The target is a Tex-like protein domain-containing protein, possibly a single domain of it. Its site is a mostly helical surface, bordered by loops, that mixes charged and hydrophobic side chains.

Target sequence: MDIIKILQEELGIRRGQVETTIKLIDEGNTIPFIARYRKEMTGSLDDETLRNFHERLLYLRNLEERKEAIKKNIEEQGKLTKELAKQIEEAKTLVAVEDLYRPYKQKNVPEL

The binder is a nanobody, numbered sequentially along its chain, with this starting sequence: QVQLQESGGGLVQAGGSLRLSCTTSGFTDSLLILSWFRQAPGEEREFVGRIFYSGGSTRYADSVKGRFTISRDNAKNTFYLQMNSLKTEDTAVYYCAAVSRTPADFYWGQGTQVTVSS

Here is the predicted structure of the unmutated complex.
Amino acid sequence: MDIIKILQEELGIRRGQVETTIKLIDEGNTIPFIARYRKEMTGSLDDETLRNFHERLLYLRNLEERKEAIKKNIEEQGKLTKELAKQIEEAKTLVAVEDLYRPYKQKNVPEL
Amino acid sequence: QVQLQESGGGLVQAGGSLRLSCTTSGFTDSLLILSWFRQAPGEEREFVGRIFYSGGSTRYADSVKGRFTISRDNAKNTFYLQMNSLKTEDTAVYYCAAVSRTPADFYWGQGTQVTVSS
Repeated sequence: MDIIKILQEELGIRRGQVETTIKLIDEGNTIPFIARYRKEMTGSLDDETLRNFHERLLYLRNLEERKEAIKKNIEEQGKLTKELAKQIEEAKTLVAVEDLYRPYKQKNVPEL
Repeated sequence: QVQLQESGGGLVQAGGSLRLSCTTSGFTDSLLILSWFRQAPGEEREFVGRIFYSGGSTRYADSVKGRFTISRDNAKNTFYLQMNSLKTEDTAVYYCAAVSRTPADFYWGQGTQVTVSS
């Protein structure tokens, strides 16, 4: 999953703006701080853009982490096929990822 | 079911105006971003502009800045692309798109043809 390209398309901003904004967030700067004190570095992204950027970034990173975690778990069971791995990589939502994982969840008290 | 439907495309002369509409349905108060894209024959789909659902901040591609305006009517589940000072280079299939939070994905309409004649 190319998180940078996804954020470019969704927000309509340049790749350099995405890369710089990610760096600023990862350095521990808050969105209000970036909006006020790092405006020149982001290419003048406004507060609403930065809030949406941050929400989408966190979701997309969580999605990527979840895909890696379930692939690792399924592989440890000896059940990860190339086809299943491709389906997991192509999933666009956490719901779709969890649906693919459901048959492989090792249990655990059954969910009733 | 989540759906987006464009309307308002057609034939227009260069220098003219056209307004596209996109009706959204099946979203459960989870819309984040409403966008317009376009694709000319033999080209990749290109960003035109977007509006945030909540605060209404807009952004446009440089090629349309000053000529195109996005607006929304959230009560009608509709957003618009007002296209003014049209050029033959604006000829394309126009797609509306939406990002939702739940389920978090990028949804596309079917497209509407805009043809600008000289």

All structures and binding outcomes described here are predicted, not measured. Initially, the binder's CDR2 loop lies against target Leu11 to Ile13 and Asp46 to Asn52, while CDR3 reaches target Glu10, Glu55 to Tyr59, Lys92 and Thr93. Each step mutates the best design so far, and mutations carry forward only where stated.

## Step 1: Asp29, Tyr53, Asp105

The binder receives serine in place of Asp29 (CDR1), arginine in place of Tyr53 (CDR2) and threonine in place of Asp105 (CDR3). Only Asp105 has steady contacts, with target Lys92 and Thr93. The predicted call is better, and all three carry forward. No new residue steadily touches the target, and contacts with target Glu55 and Arg56 disappear, so the contacts leave the gain unexplained.

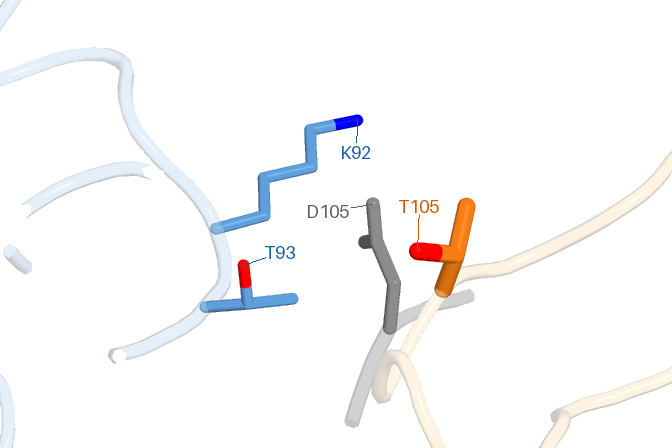
Threonine (orange) in place of Asp105 (gray), near target Lys92 and Thr93 (blue). Throughout, dashed lines are the polar contacts of just the one model drawn; the text counts only contacts that most of the models share.

## Step 2: Ile33, Ala104, Phe106

Arginine goes in place of Ile33 (CDR1), serine in place of Ala104 and leucine in place of Phe106 (both CDR3). Ile33 and Ala104 only graze the target, while Phe106 rests against target Glu9 and Glu10. The variant is predicted to perform far worse than the best design so far. No reliable pose emerges to show why.

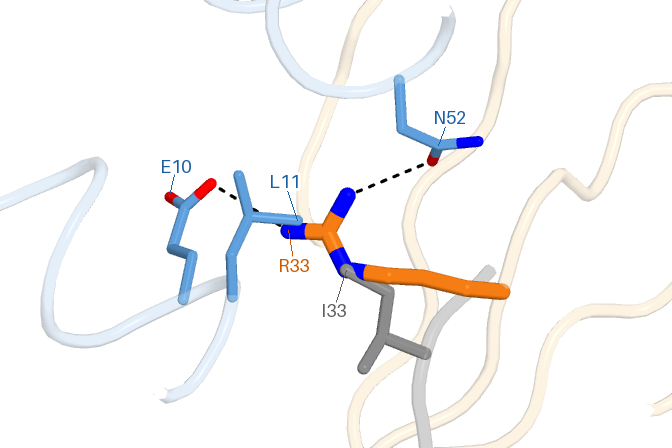
Arginine in place of Ile33, near target Glu10, Leu11 and Asn52.

## Step 3: Pro103, Ala104, Thr105

CDR3 takes tyrosine in place of Pro103, proline in place of Ala104 and aspartate in place of Thr105. The old residues at most brush target Arg56, Lys92 and Thr93. These mutations appear to leave predicted affinity higher, and are kept. All three touch target Lys92, Asp105 through a salt bridge, and the Tyr103 backbone hydrogen-bonds to target Arg56. Closer seating of the loop probably helps.

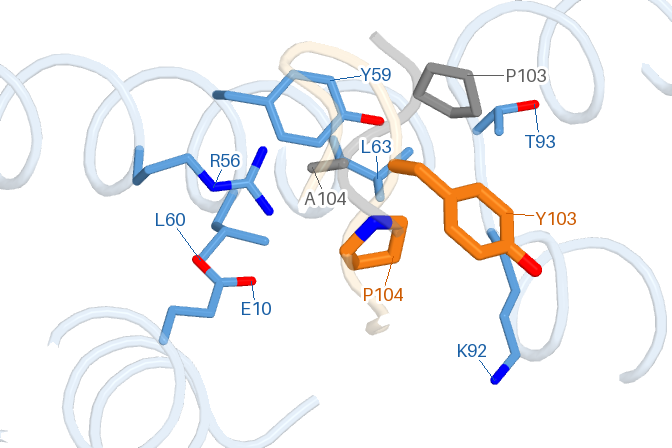
Tyrosine and proline in place of Pro103 and Ala104, near target Arg56 and Lys92, with the old binder overlaid on the new pose.

## Step 4: Ser100

Glycine goes in place of Ser100 (CDR3), whose backbone hydrogen-bonds to target Arg56. The binder's modelled hold is essentially unchanged. Glycine only skims that arginine, suggesting the bond is dispensable.

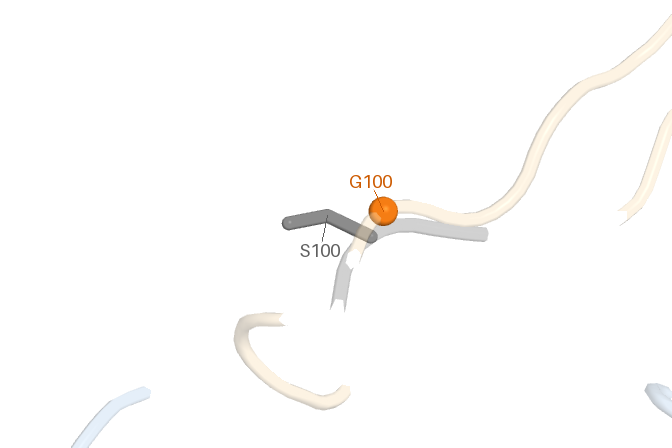
Glycine in place of Ser100, with no target residue close enough to draw.

## Step 5: Arg59, Phe106

Valine goes in place of Arg59 (CDR2), which contacts target Gly12, Ile13 and Gln17, and asparagine in place of Phe106, which covers target Glu9 and Glu10. The result is a predicted affinity loss. Valine retains only target Gly12, and asparagine hydrogen-bonds to target Glu9. Reduced packing at these positions may outweigh contacts gained elsewhere.

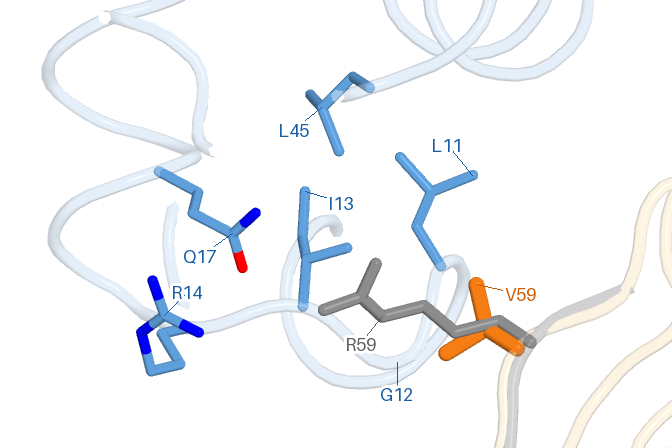
Valine in place of Arg59, near target Gly12, Ile13 and Gln17.

## Step 6: Gly55, Val99, Arg101

The binder takes tyrosine in place of both Gly55 (CDR2) and Val99 (CDR3), and lysine in place of Arg101 (CDR3). The originals contact target Glu48, Glu10 and Arg56, respectively. The computed call is far worse. The binder cannot be placed confidently, perhaps because the added rings crowd the interface.

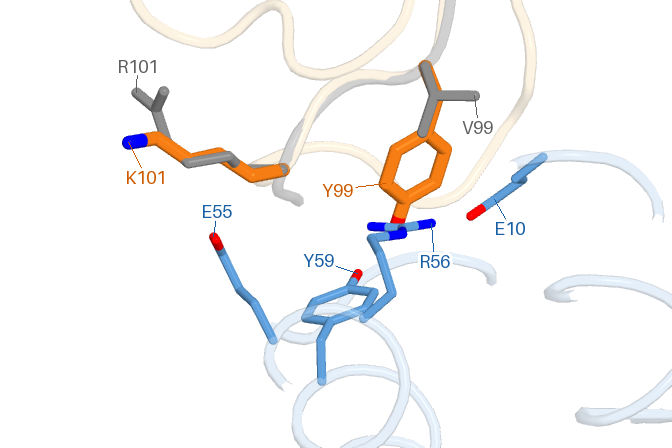
Tyrosine and lysine in place of Val99 and Arg101, overlaid on the earlier pose near target Glu10 and Arg56.

## Step 7: Leu32, Phe52, Phe106

Phenylalanine goes in place of Leu32 (CDR1), asparagine in place of Phe52 (CDR2) and arginine in place of Phe106. Leu32 meets target Arg56, Phe52 nestles among target Leu11, Glu48, Thr49 and Asn52, and Phe106 meets target Glu9 and Glu10. Predicted binding falls far below the best design so far. No dependable pose remains, plausibly because two packing rings are gone.

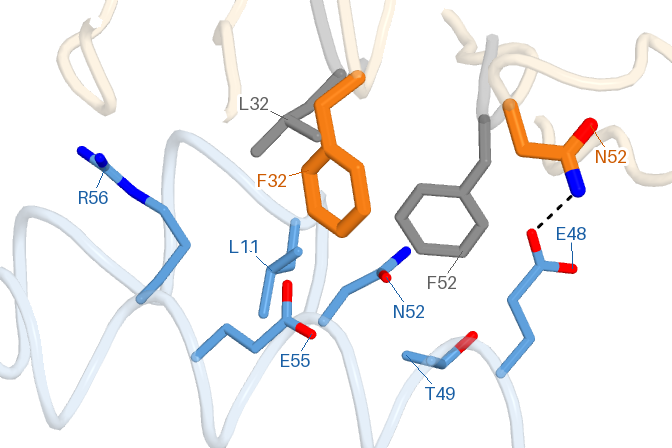
Phenylalanine and asparagine in place of Leu32 and Phe52, near target Leu11, Thr49 and Arg56.

## Step 8: Arg59, Ser100, Tyr103

Glutamine goes in place of both Arg59 and Ser100, and glutamate in place of Tyr103. Their former partners include target Gly12, Arg56 and Lys92, respectively. This seems to leave predicted affinity far lower. Without a trustworthy pose, the cause stays unresolved.

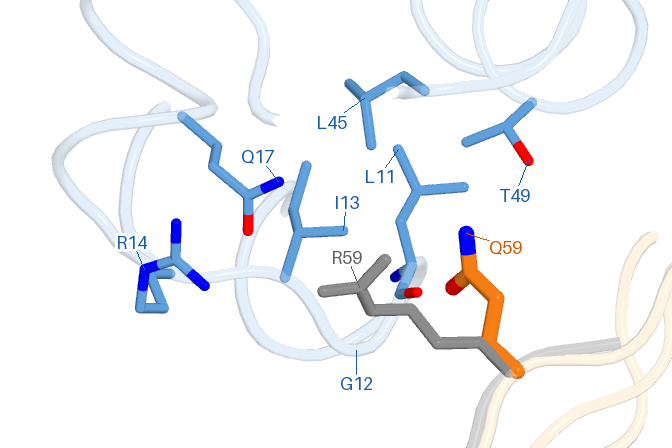
Glutamine in place of Arg59, overlaid on the earlier pose near target Gly12 and Gln17.

## Step 9: Phe52

The sole mutation is tyrosine in place of Phe52, which sits against target Leu11, Glu48, Thr49 and Asn52. The modelled hold loosens sharply, and no convincing pose is found. Tyrosine adds only a hydroxyl, so this niche probably lacks room for it or cannot satisfy it once buried.

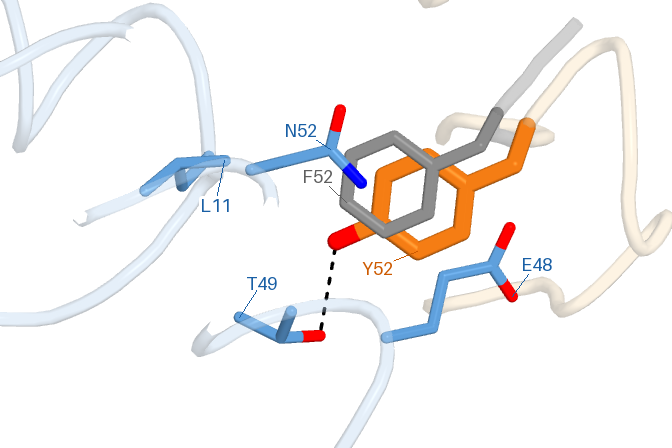
Tyrosine in place of Phe52, among target Leu11, Glu48, Thr49 and Asn52.

## Step 10: Arg101

Lysine goes in place of Arg101, whose backbone hydrogen-bonds to target Arg56. Predicted affinity stays about level. Lysine preserves both bond and charge, which points to one or both tyrosines as the problem in step 6.

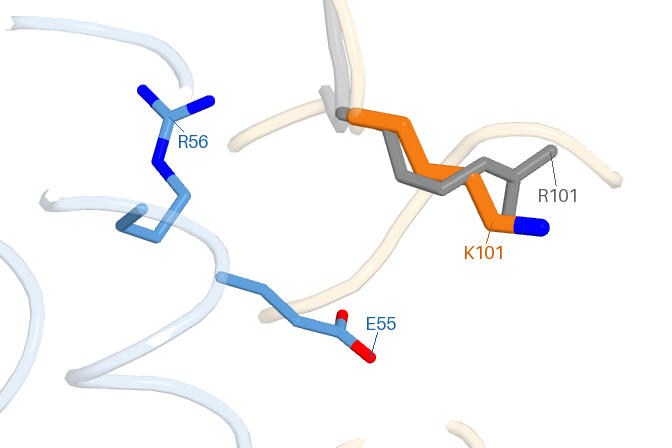
Lysine in place of Arg101, near target Glu55 and Arg56.

## Step 11: Asp105

Glycine goes in place of Asp105, the salt-bridge partner of target Lys92. The predicted call is far better, and glycine carries forward. Its backbone hydrogen-bonds to target Glu10, while binder Tyr103 gains a backbone bond to target Tyr59 and binder Pro104 settles against target Tyr59 and Leu63. Glycine's small size and flexibility probably allow a fit worth more than the salt bridge.

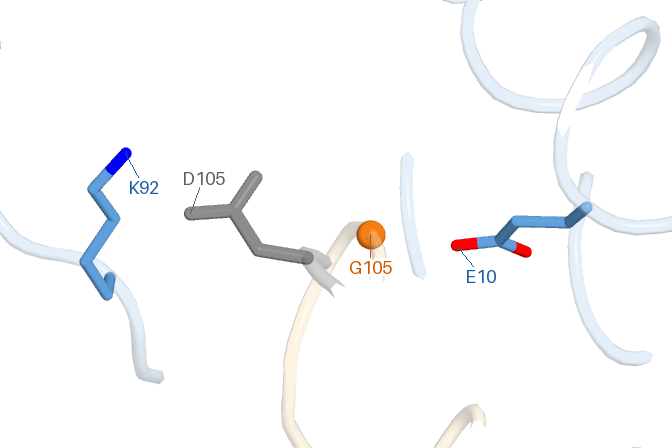
Glycine in place of Asp105, near target Glu10 and Lys92.

## Step 12: Phe52, Arg59, Thr102

Histidine goes in place of Phe52, tyrosine in place of Arg59 and glutamine in place of Thr102 (CDR3). The originals contact the target's Leu11 niche, Gly12 and Ile13, and Tyr59, respectively. The variant is computed to perform far worse than the best design so far. Histidine hydrogen-bonds to target Thr49 and Asn52 but loses Leu11, tyrosine loses target Ile13, and glutamine keeps its backbone bond. Polar bonds seem a poor substitute for hydrophobic packing here.

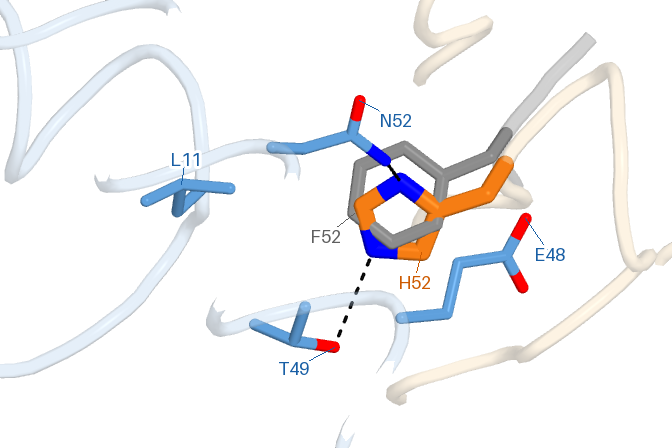
Histidine in place of Phe52, near target Leu11, Thr49 and Asn52.

## Step 13: Arg101, Thr102, Phe106

CDR3 takes isoleucine in place of Arg101, leucine in place of Thr102 and lysine in place of Phe106. Arg101 now forms a salt bridge with target Glu55, Thr102 bonds to target Tyr59, and Phe106 covers target Glu9 and Glu10. Expected affinity appears far lower. No reliable pose forms, and losing the bridge or the ring could contribute.

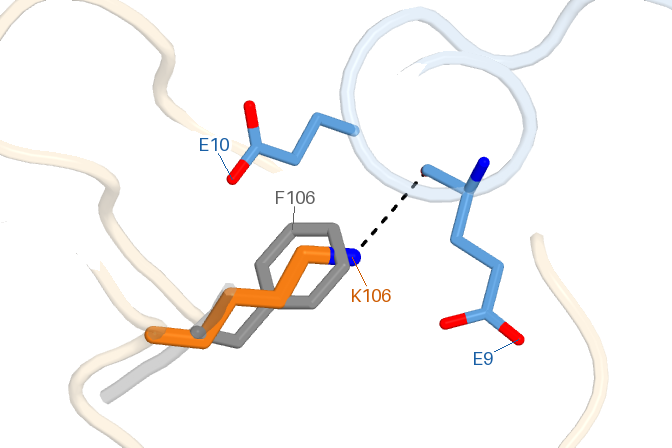
Lysine in place of Phe106, near target Glu9 and Glu10.

## Step 14: Ser57, Arg101, Pro104

Asparagine goes in place of Ser57 (CDR2), tyrosine in place of Arg101 and glutamine in place of Pro104. Ser57 hydrogen-bonds to target Asp46, Glu48 and Thr49, Arg101 pairs with target Glu55, and Pro104 touches target Tyr59, Leu63 and Lys92. The predicted hold loosens greatly, leaving the pose uncertain. Larger side chains at 57 and 104 may fit poorly.

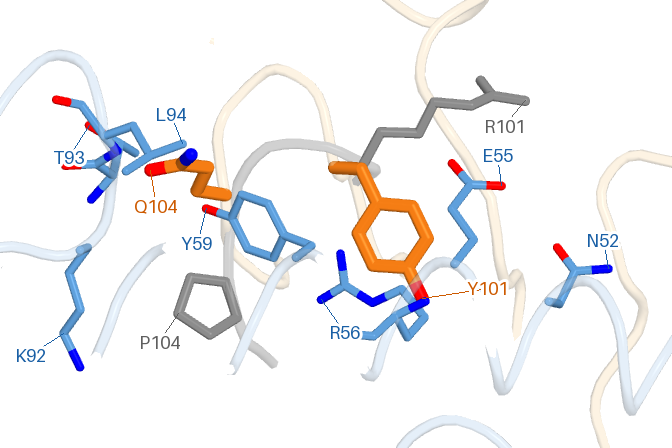
Tyrosine and glutamine in place of Arg101 and Pro104, overlaid on the earlier pose near target Glu55, Tyr59 and Lys92.

## Step 15: Tyr103

Proline goes in place of Tyr103, which touches target Lys92 and bonds through its backbone to target Arg56 and Tyr59. A large predicted affinity loss follows, without a credible pose. Earlier designs accommodate Pro103, so its rigidity and missing amide hydrogen may matter specifically in this loop, beside Pro104 and Gly105.

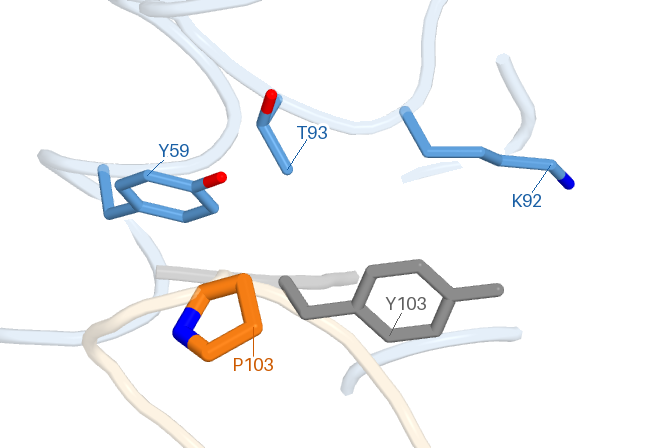
Proline in place of Tyr103, overlaid on the earlier pose near target Tyr59 and Lys92.

## Step 16: Tyr103, Pro104

Arginine goes in place of Tyr103 and alanine in place of Pro104, both of which contact target Tyr59 and Lys92. The computed call is better, and both are kept. Arg103 lies against target Lys92 and Thr93, and Ala104 makes a backbone-to-backbone hydrogen bond with that lysine. Alanine's amide hydrogen may permit this bond, though neither mutation is tested alone.

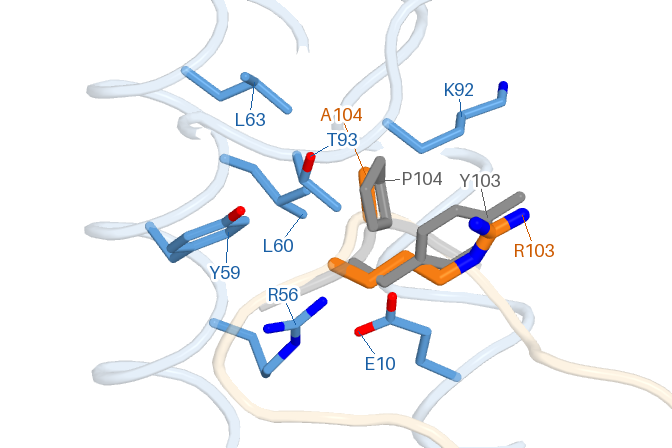
Arginine and alanine in place of Tyr103 and Pro104, near target Tyr59, Lys92 and Thr93.

## Step 17: Phe52, Arg103

Arginine goes in place of Phe52, in the target's Leu11 niche, and tyrosine in place of Arg103, beside target Lys92 and Thr93. Predicted performance is far worse than for the best design so far. Tyr103 preserves the contacts at its position, whereas Arg52 loses target Leu11 and Asn52, making it the likelier cause.

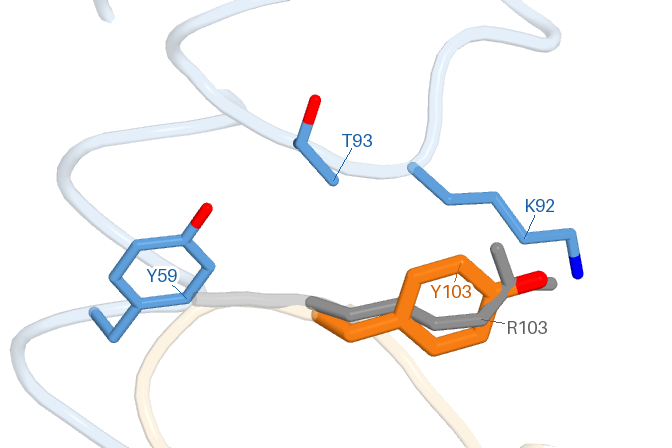
Tyrosine in place of Arg103, near target Tyr59, Lys92 and Thr93.

## Step 18: Thr102, Arg103, Ala104

CDR3 takes aspartate in place of Thr102, threonine in place of Arg103 and valine in place of Ala104. Their backbones bond to target Tyr59, Arg56 and Lys92, respectively. This seems to leave predicted affinity about where it was. All three bonds persist, and valine adds packing against target Ile6, Leu60 and Lys92 while some CDR2 contacts lapse. The backbone may matter more than the side chains here.

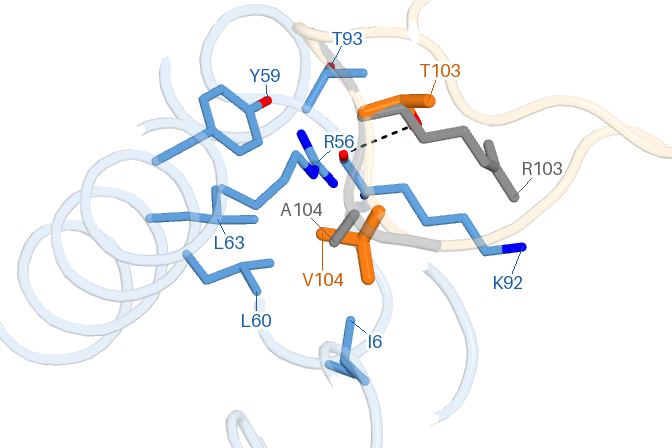
Threonine and valine in place of Arg103 and Ala104, near target Ile6, Leu60 and Lys92.

## Step 19: Leu32, Gly55, Arg59

Valine goes in place of Leu32, methionine in place of Gly55 and threonine in place of Arg59. Their former partners include target Arg56, Glu48 and Gly12, respectively. The modelled hold is about unchanged. Valine and threonine make only glancing contact, while methionine keeps the backbone bond to target Glu48 and adds packing there, possibly compensating.

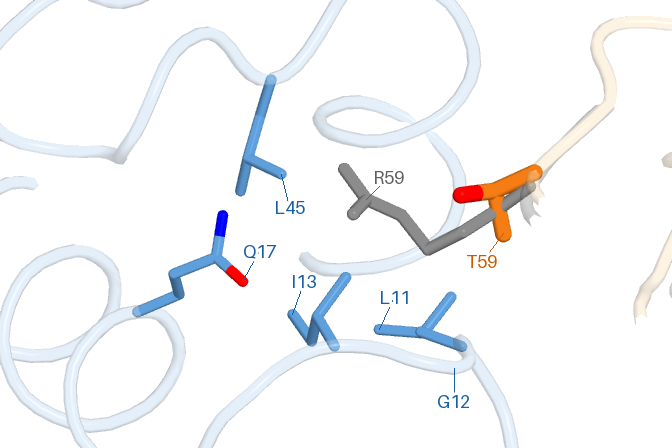
Threonine in place of Arg59, near target Leu11, Gly12 and Ile13.

## What the predictions favor

The best design overall comes from step 16 and is predicted to bind far better than the start. It carries serine in place of Asp29, arginine in place of both Tyr53 and Pro103, and glycine in place of Asp105.

Final sequence: QVQLQESGGGLVQAGGSLRLSCTTSGFTSSLLILSWFRQAPGEEREFVGRIFRSGGSTRYADSVKGRFTISRDNAKNTFYLQMNSLKTEDTAVYYCAAVSRTRAGFYWGQGTQVTVSS

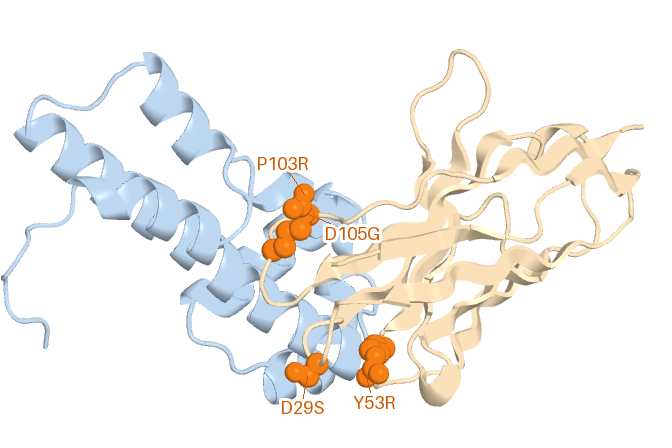
The final complex, with the target pale blue, the binder pale orange and side chains that differ from the start as orange spheres.

In CDR2, the predictions favor phenylalanine at binder position 52, against target Leu11, Glu48, Thr49 and Asn52, flanked by hydrogen bonds from binder Arg50 and Ser57. Every variant replacing Phe52 fares far worse, although only tyrosine is tested alone. Binder positions 32, 55 and 59 tolerate some change.

In CDR3, they favor a backbone able to hydrogen-bond to target Glu10, Arg56, Tyr59 and Lys92, with glycine at 105 giving the clearest single gain. Arginine or lysine suits position 101, near target Glu55, and positions 102 to 104 accept several side chains. Hydrophobic Val99 and Phe106, both against target Glu10, appear worth keeping, though that evidence comes from combined mutations.

The predictions argue against polar or charged replacements for Phe52, against consecutive prolines at 103 and 104, and against keeping aspartate at 105 merely for its salt bridge.